Shaping a nanobody against a cyanobacterial DUF5615 protein

The target is a DUF5615 domain-containing protein from Cyanobacteriota. Its binding site combines a cluster of aspartates, a run of loop backbone and a partly hydrophobic patch of helix and strand.

The target sequence, possibly one domain of a larger protein: MSAIRLYIDEDSMDKDLIRALRARNVDVITVLETETEGQLDEEQLNLATSQNRVLYSHNIADFCQLHTEFIAEGKTHAGIALLSQDYSIGEQLRAILGLIATKTAEEMQNQLEFLSKYLRNG

The starting nanobody: QVQLQESGGGLVQAGGSLRLSCAASGTTSNIVATGWYRQAPGKEREFVAAIFRGGLTYYADSVKGRFTISRDNAKNTVYLQMNSLKPEDTAVYYCAVYSKGEGPRSSKEYWGQGTQVTVSS

The predicted pose of the binder on its target:
């Protein structure tokens, strides 16, 4: 069983979030670090998958559609984690840490998770 | 803006059935997924079921075979049919709706206020 490692897509990058995650020893990379800016959502998902990373994105609509297409076509991915951009950086950090504390990398295979539930455990 | 109205909760004996409804109004054309979650006192909120715009459905292992999620597009309503209910299903059930936002590649989330389901033995 392996800890979740992250890939943050182009539209969801935030320097403060990435810094905060890395300060918590979360293994995270971004599209800028891979020099893959401008790639389609499928290409980003495939890149994240090739590195055994869960893709984190604010683009709920496009990744829900892409996930549906992958399942229908028998394609696989290492996982998709989604959270609206309207949450603060602190909330995004808390939601991501909630996922990591609750799920393994293996449990995320071919799964799509909406992370806002981790903000509502009060 | 999307507004949600949950309904269908109540008290039922073990083995019984209930159907929960999550009716959406407002700018519903942007909704891409609807999910049901539940939270029992003292426990973390947990996933129950989801339905995506394209019809793909997901269920928590604990409810597979007993619960069915469905959608009526004409009413903009998502249903959770709960059969063979157990005392362990007792919780407040919440509807969550996930939609496109106003900007490119942005998103919105909306949550209902919850409906109580109590399953007596």

All structures and outcomes here are computed, with effects on binding inferred from modelled complexes rather than measured. Numbering runs sequentially along each chain, without an antibody scheme.

At the start, the nanobody's CDR3 lies along the target's loops, CDR1 and CDR2 rest around target A61 to I71, and the framework reaches the target's C-terminal end. Each round makes substitutions in the parent, the best nanobody so far.

Round 1 tries Y98I+R105G in CDR3, which is predicted to be very harmful. In the parent, Y98 rests against target I60 and F114, while R105 forms salt bridges with target D9, D11, D41 and D62. The variant has no reliable binding pose. Glycine leaves the acidic cluster without its positive partner, a likely cost, though the lost ring may also matter.

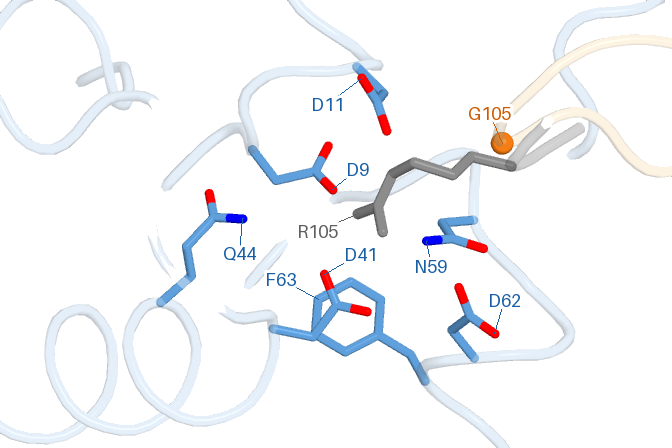
R105G beside target D9, D11, D41 and D62, with the old side chain in gray, the new in orange and target residues in blue. The close-ups each come from a single predicted structure, whose polar contacts are dashed; the text counts only contacts that most of the models share.

Round 2, Y98N+R105K, scores far below the parent. N98 still touches target I60 and F114, but is a polar substitute on a greasy surface. K105 keeps the positive charge yet pairs only with target D11, probably because lysine cannot spread hydrogen bonds as arginine's broad guanidinium group does.

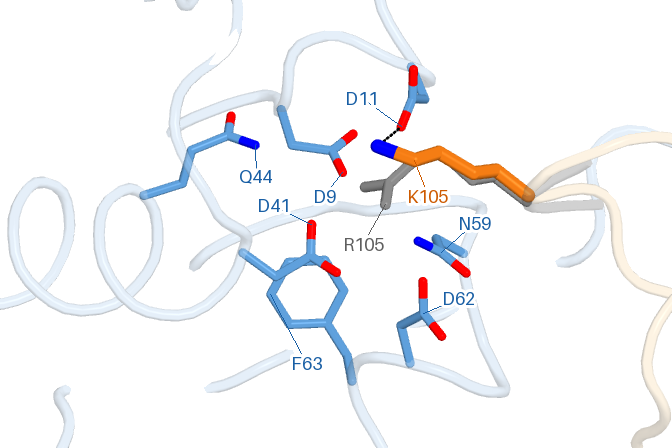
R105K with target D9, D11, D41 and D62.

With V32I+S107Y in round 3, predicted affinity is much lower. In CDR1, position 32 trades contact with target C64 for I60. In CDR3, S107 hydrogen-bonds to the target's H58 backbone and Q85, and its own backbone bonds to target S84 and Q85. Tyrosine keeps only the S84 bond, suggesting too little room for a ring.

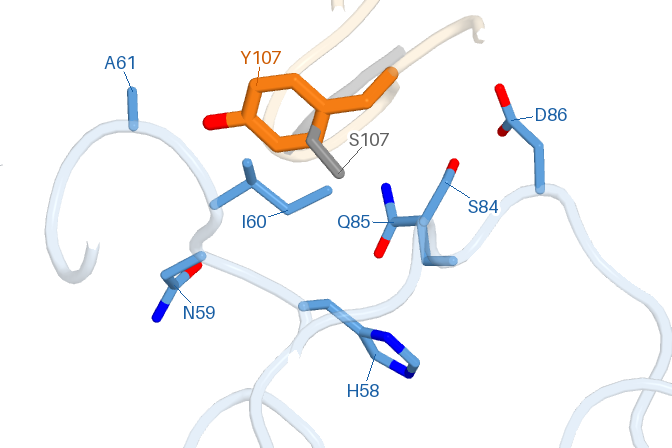
S107Y with target H58, I60, S84 and Q85.

Round 4 brings S106N+E109N to CDR3 and is predicted to destabilize the complex severely. Position 106 only grazes the target before and after. E109, however, hydrogen-bonds to target Y87, S116 and the S84 backbone, whereas the shorter, uncharged asparagine merely brushes S84. The whole pose shifts, perhaps for want of that anchor.

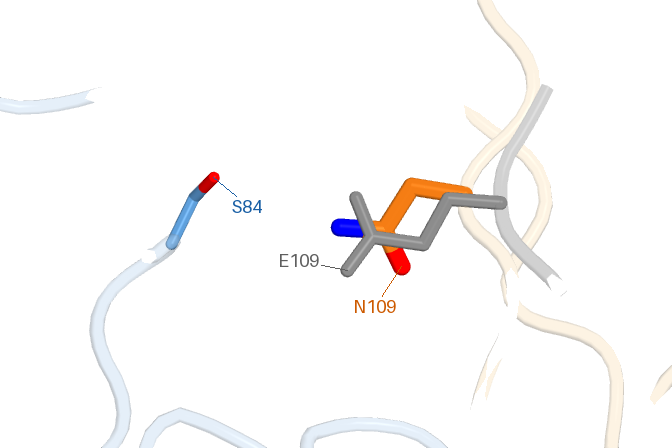
E109N near target S84, with the old binder laid onto the new pose.

S107V+K108S, in round 5, is predicted to be strongly deleterious. No dependable pose emerges. Valine lacks serine's hydrogen-bonding hydroxyl, and S108 cannot reproduce the salt bridge from K108 to target D86. Either loss could be responsible.

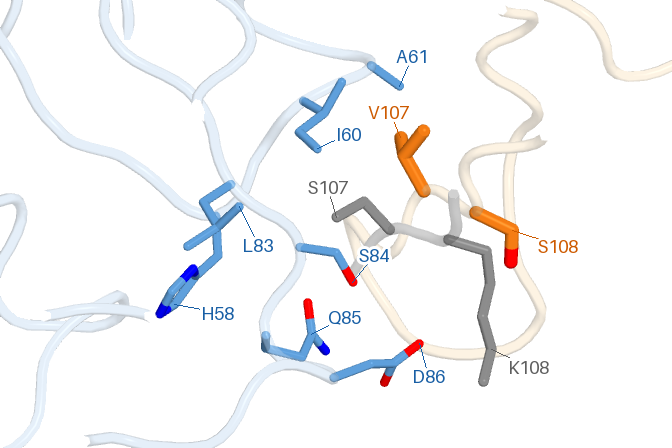
S107V+K108S with target H58, S84, Q85 and D86.

Round 6 tries Y98F+E102P, which is predicted to be beneficial. F98 keeps the ring against target I60 and F114, a nonpolar surface with little obvious use for a hydroxyl. Position 102 has no lasting target contact either way, though proline might stiffen CDR3. Nearby, S107 gives up its side-chain bond to target Q85 and gains one to the I60 backbone. Neither substitution can be credited alone, and both enter the new parent.

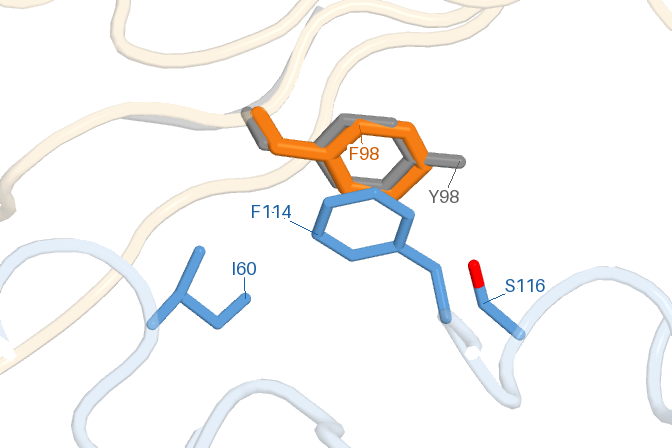
Y98F with target I60, F114 and S116.

In round 7, A33Y+K108Q scores well below this new parent. Tyrosine in CDR1 contacts target F114, as the much smaller alanine does, while neutral Q108 forfeits the salt bridge to target D86. S107 also loses its bonds to target I60 and S84, hinting that CDR3 sits less snugly.

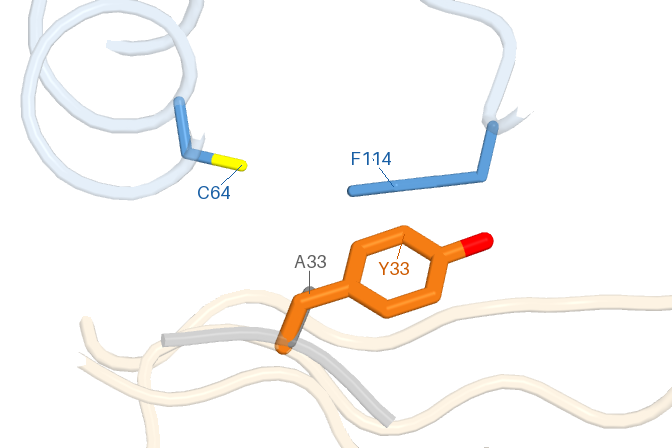
A33Y with target C64 and F114.

Round 8, Y58K+S107V, is predicted to be highly harmful. The model cannot place the nanobody with confidence. Lysine removes the CDR2 ring that rests on and hydrogen-bonds to target H67, and valine again deprives the target's backbone of the serine hydroxyl.

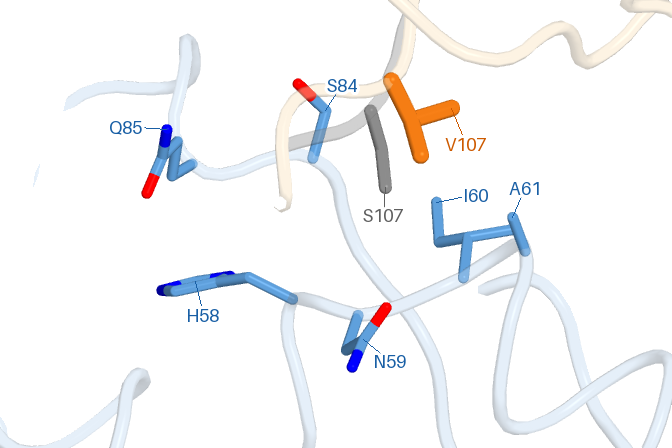
S107V with target H58, I60, S84 and Q85.

Predicted affinity is far lower for S107D+E109M in round 9. Again there is no trustworthy pose. Aspartate puts a negative charge near the target's H58 and I60 backbone and cannot donate a hydrogen bond as serine does. Methionine is ill equipped to replace glutamate's bonds to target Y87 and S116.

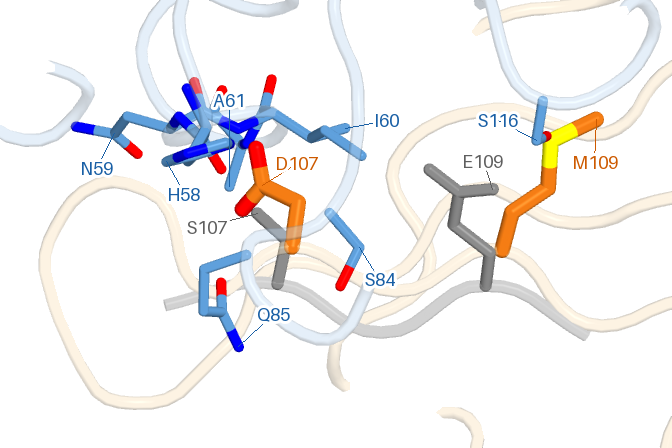
S107D+E109M laid onto the parent's pose, with target H58, I60, S84 and S116.

Round 10 combines R53D+S107P and is predicted to destabilize the complex greatly. Position 53 in CDR2 makes no consistent target contact with either charge. Proline has neither a hydroxyl nor a backbone NH, and only skims the target loops that serine bonds to, making it the likelier cause.

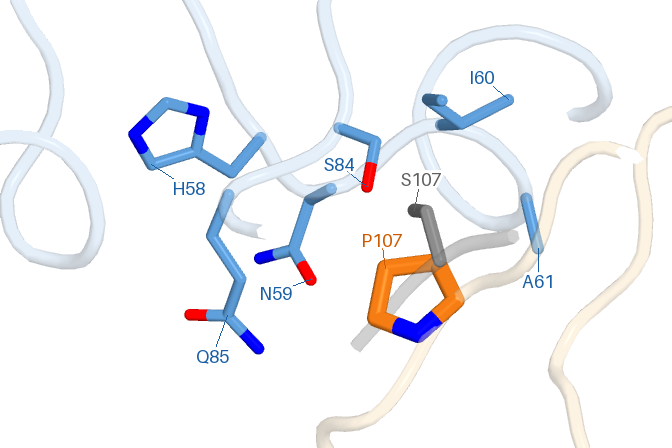
S107P with target H58, I60, S84 and Q85.

V32Y+F98W, in round 11, scores far below the parent. Y32 adds a hydrogen bond to the target's A61 backbone, and W98 still meets target I60 and F114. Yet CDR2's F52 and Y58 lose contacts with target H67, so the larger rings may push neighboring parts of the interface apart.

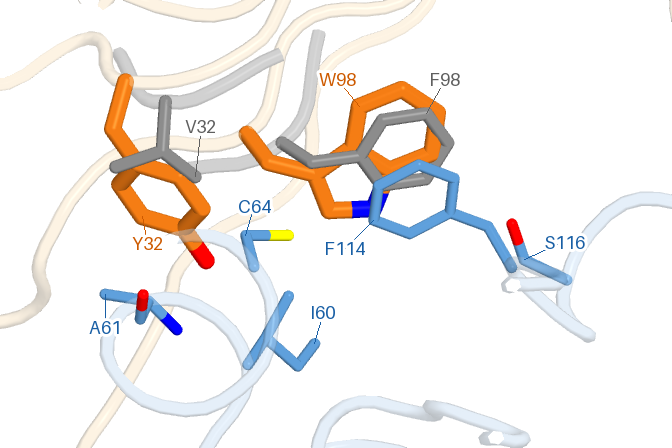
V32Y+F98W with target I60, A61, C64 and F114.

Round 12 tests S107T+E109D, which is predicted to be very deleterious. Threonine keeps the bonds to target H58 and S84 but loses those to I60 and Q85, so even an extra methyl may crowd this spot. D109 holds target Y87 and gains a salt bridge to R120, while letting go of I60, S84 and S116.

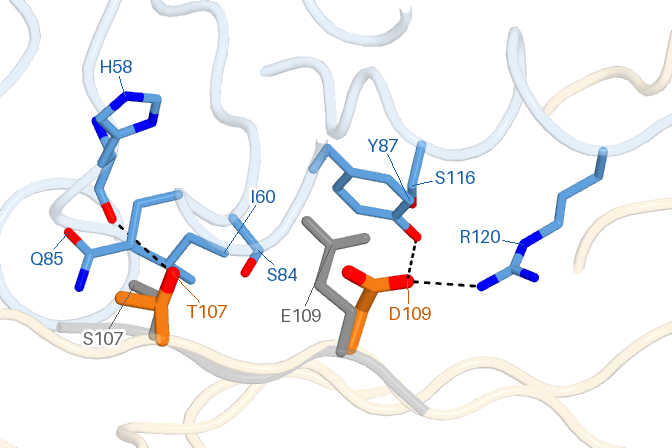
S107T+E109D with target H58, I60, Y87 and R120.

For R105N+S107H in round 13, predicted affinity is much lower. No credible pose is found. Asparagine offers the target's aspartates no countercharge, and histidine is probably too bulky for serine's place between the target loops.

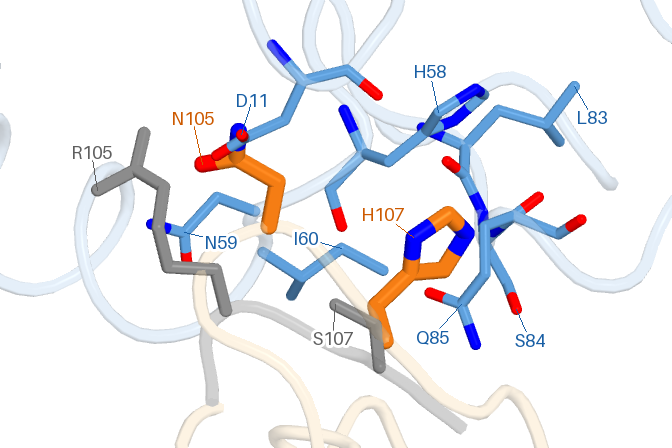
R105N+S107H laid onto the parent's pose, with target D11, H58, I60 and S84.

Round 14, F52L+E109D, is predicted to be helpful. In CDR2, F52 touches target C64, H67, L112 and F114, while leucine touches only C64. Nanobody Y58 moves its hydrogen bond from target H67 to the L112 backbone. D109 drops glutamate's contacts with target I60 and S84 but bonds to both Y87 and S116. The thinner set of contacts does not readily explain the gain. Still, E109D also appeared in round 12, so that setback may owe more to S107T. Both F52L and E109D are carried forward.

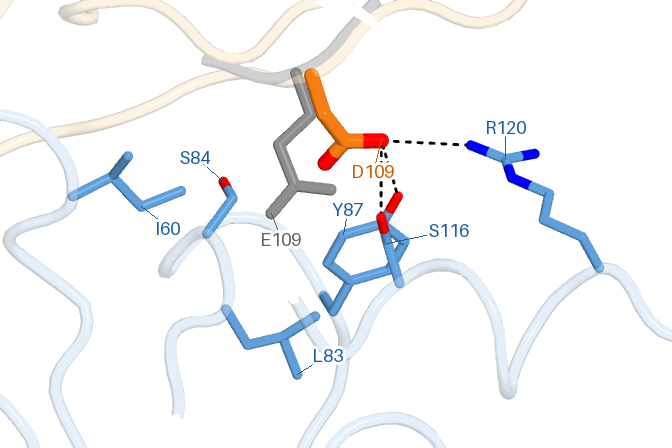
E109D with target S84, Y87, S116 and R120.

In round 15, R105Y+D109F is predicted to be severely harmful. The variant has no reliable pose. Tyrosine cannot balance the target's acidic cluster, and phenylalanine cannot hydrogen-bond to target Y87 or S116, so both rings seem mismatched to their polar surroundings.

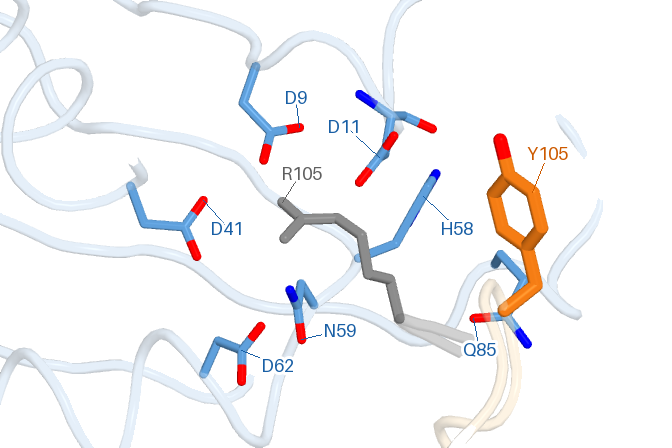
R105Y laid onto the parent's pose, with target D9, D11, D41 and D62.

Round 16, V32W+D109I, scores far below the parent. The model settles on no convincing pose. Tryptophan may be too large for valine's spot against target A61, and isoleucine removes the carboxylate that engages target Y87 and S116.

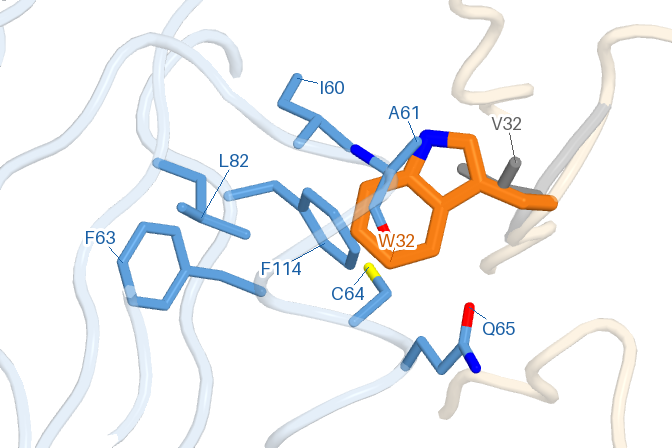
V32W laid onto the parent's pose, with target I60, A61 and C64.

F98L+R105D, in round 17, is predicted to destabilize the complex sharply. Its pose is also uncertain. Leucine stays hydrophobic but gives up the ring against target I60 and F114. Aspartate would face the target's own aspartates, presumably turning attraction into repulsion.

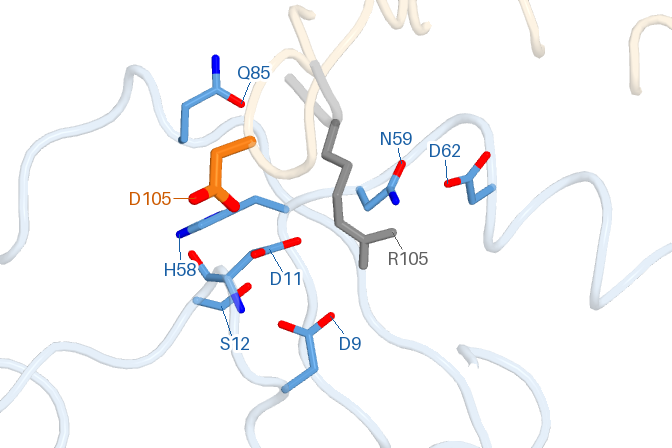
R105D laid onto the parent's pose, with target D9, D11 and D62.

The best design overall comes from round 14 and carries F52L+Y98F+E102P+E109D. It scores far above the starting nanobody, and its interface is predicted with confidence.

Its sequence: QVQLQESGGGLVQAGGSLRLSCAASGTTSNIVATGWYRQAPGKEREFVAAILRGGLTYYADSVKGRFTISRDNAKNTVYLQMNSLKPEDTAVYYCAVFSKGPGPRSSKDYWGQGTQVTVSS

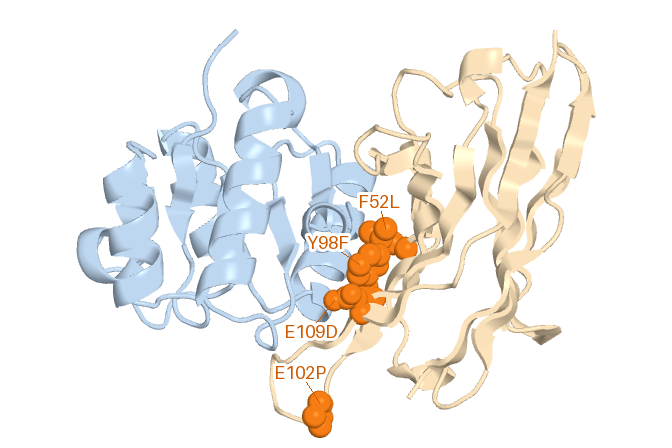
The final complex, with the target in pale blue, the nanobody in pale orange and side chains that differ from the start as orange spheres.

What this target wants, according to the predictions, is chiefly a closely fitted, polar CDR3. They favor arginine at nanobody position 105 for target D9, D11, D41 and D62, and serine at 107 for the backbone around target H58 and I60. They also favor lysine at 108 for target D86, and a carboxylate at 109 for target Y87 and S116. Every variant that replaces R105 or S107 scores far lower, even with lysine or threonine, although substitutions always come in pairs and individual effects remain inferences.

Around this core, the predictions favor modest nonpolar side chains on the nanobody: F98 against target I60 and F114, V32 against A61, A33 against F114, and L52 against C64. Y58 and the framework contacts near the target's C-terminus stay in place, as does P102 away from the interface. The changes to avoid are added bulk at 32, 33, 98 or 107, and loss of the charge at 105, 108 or 109.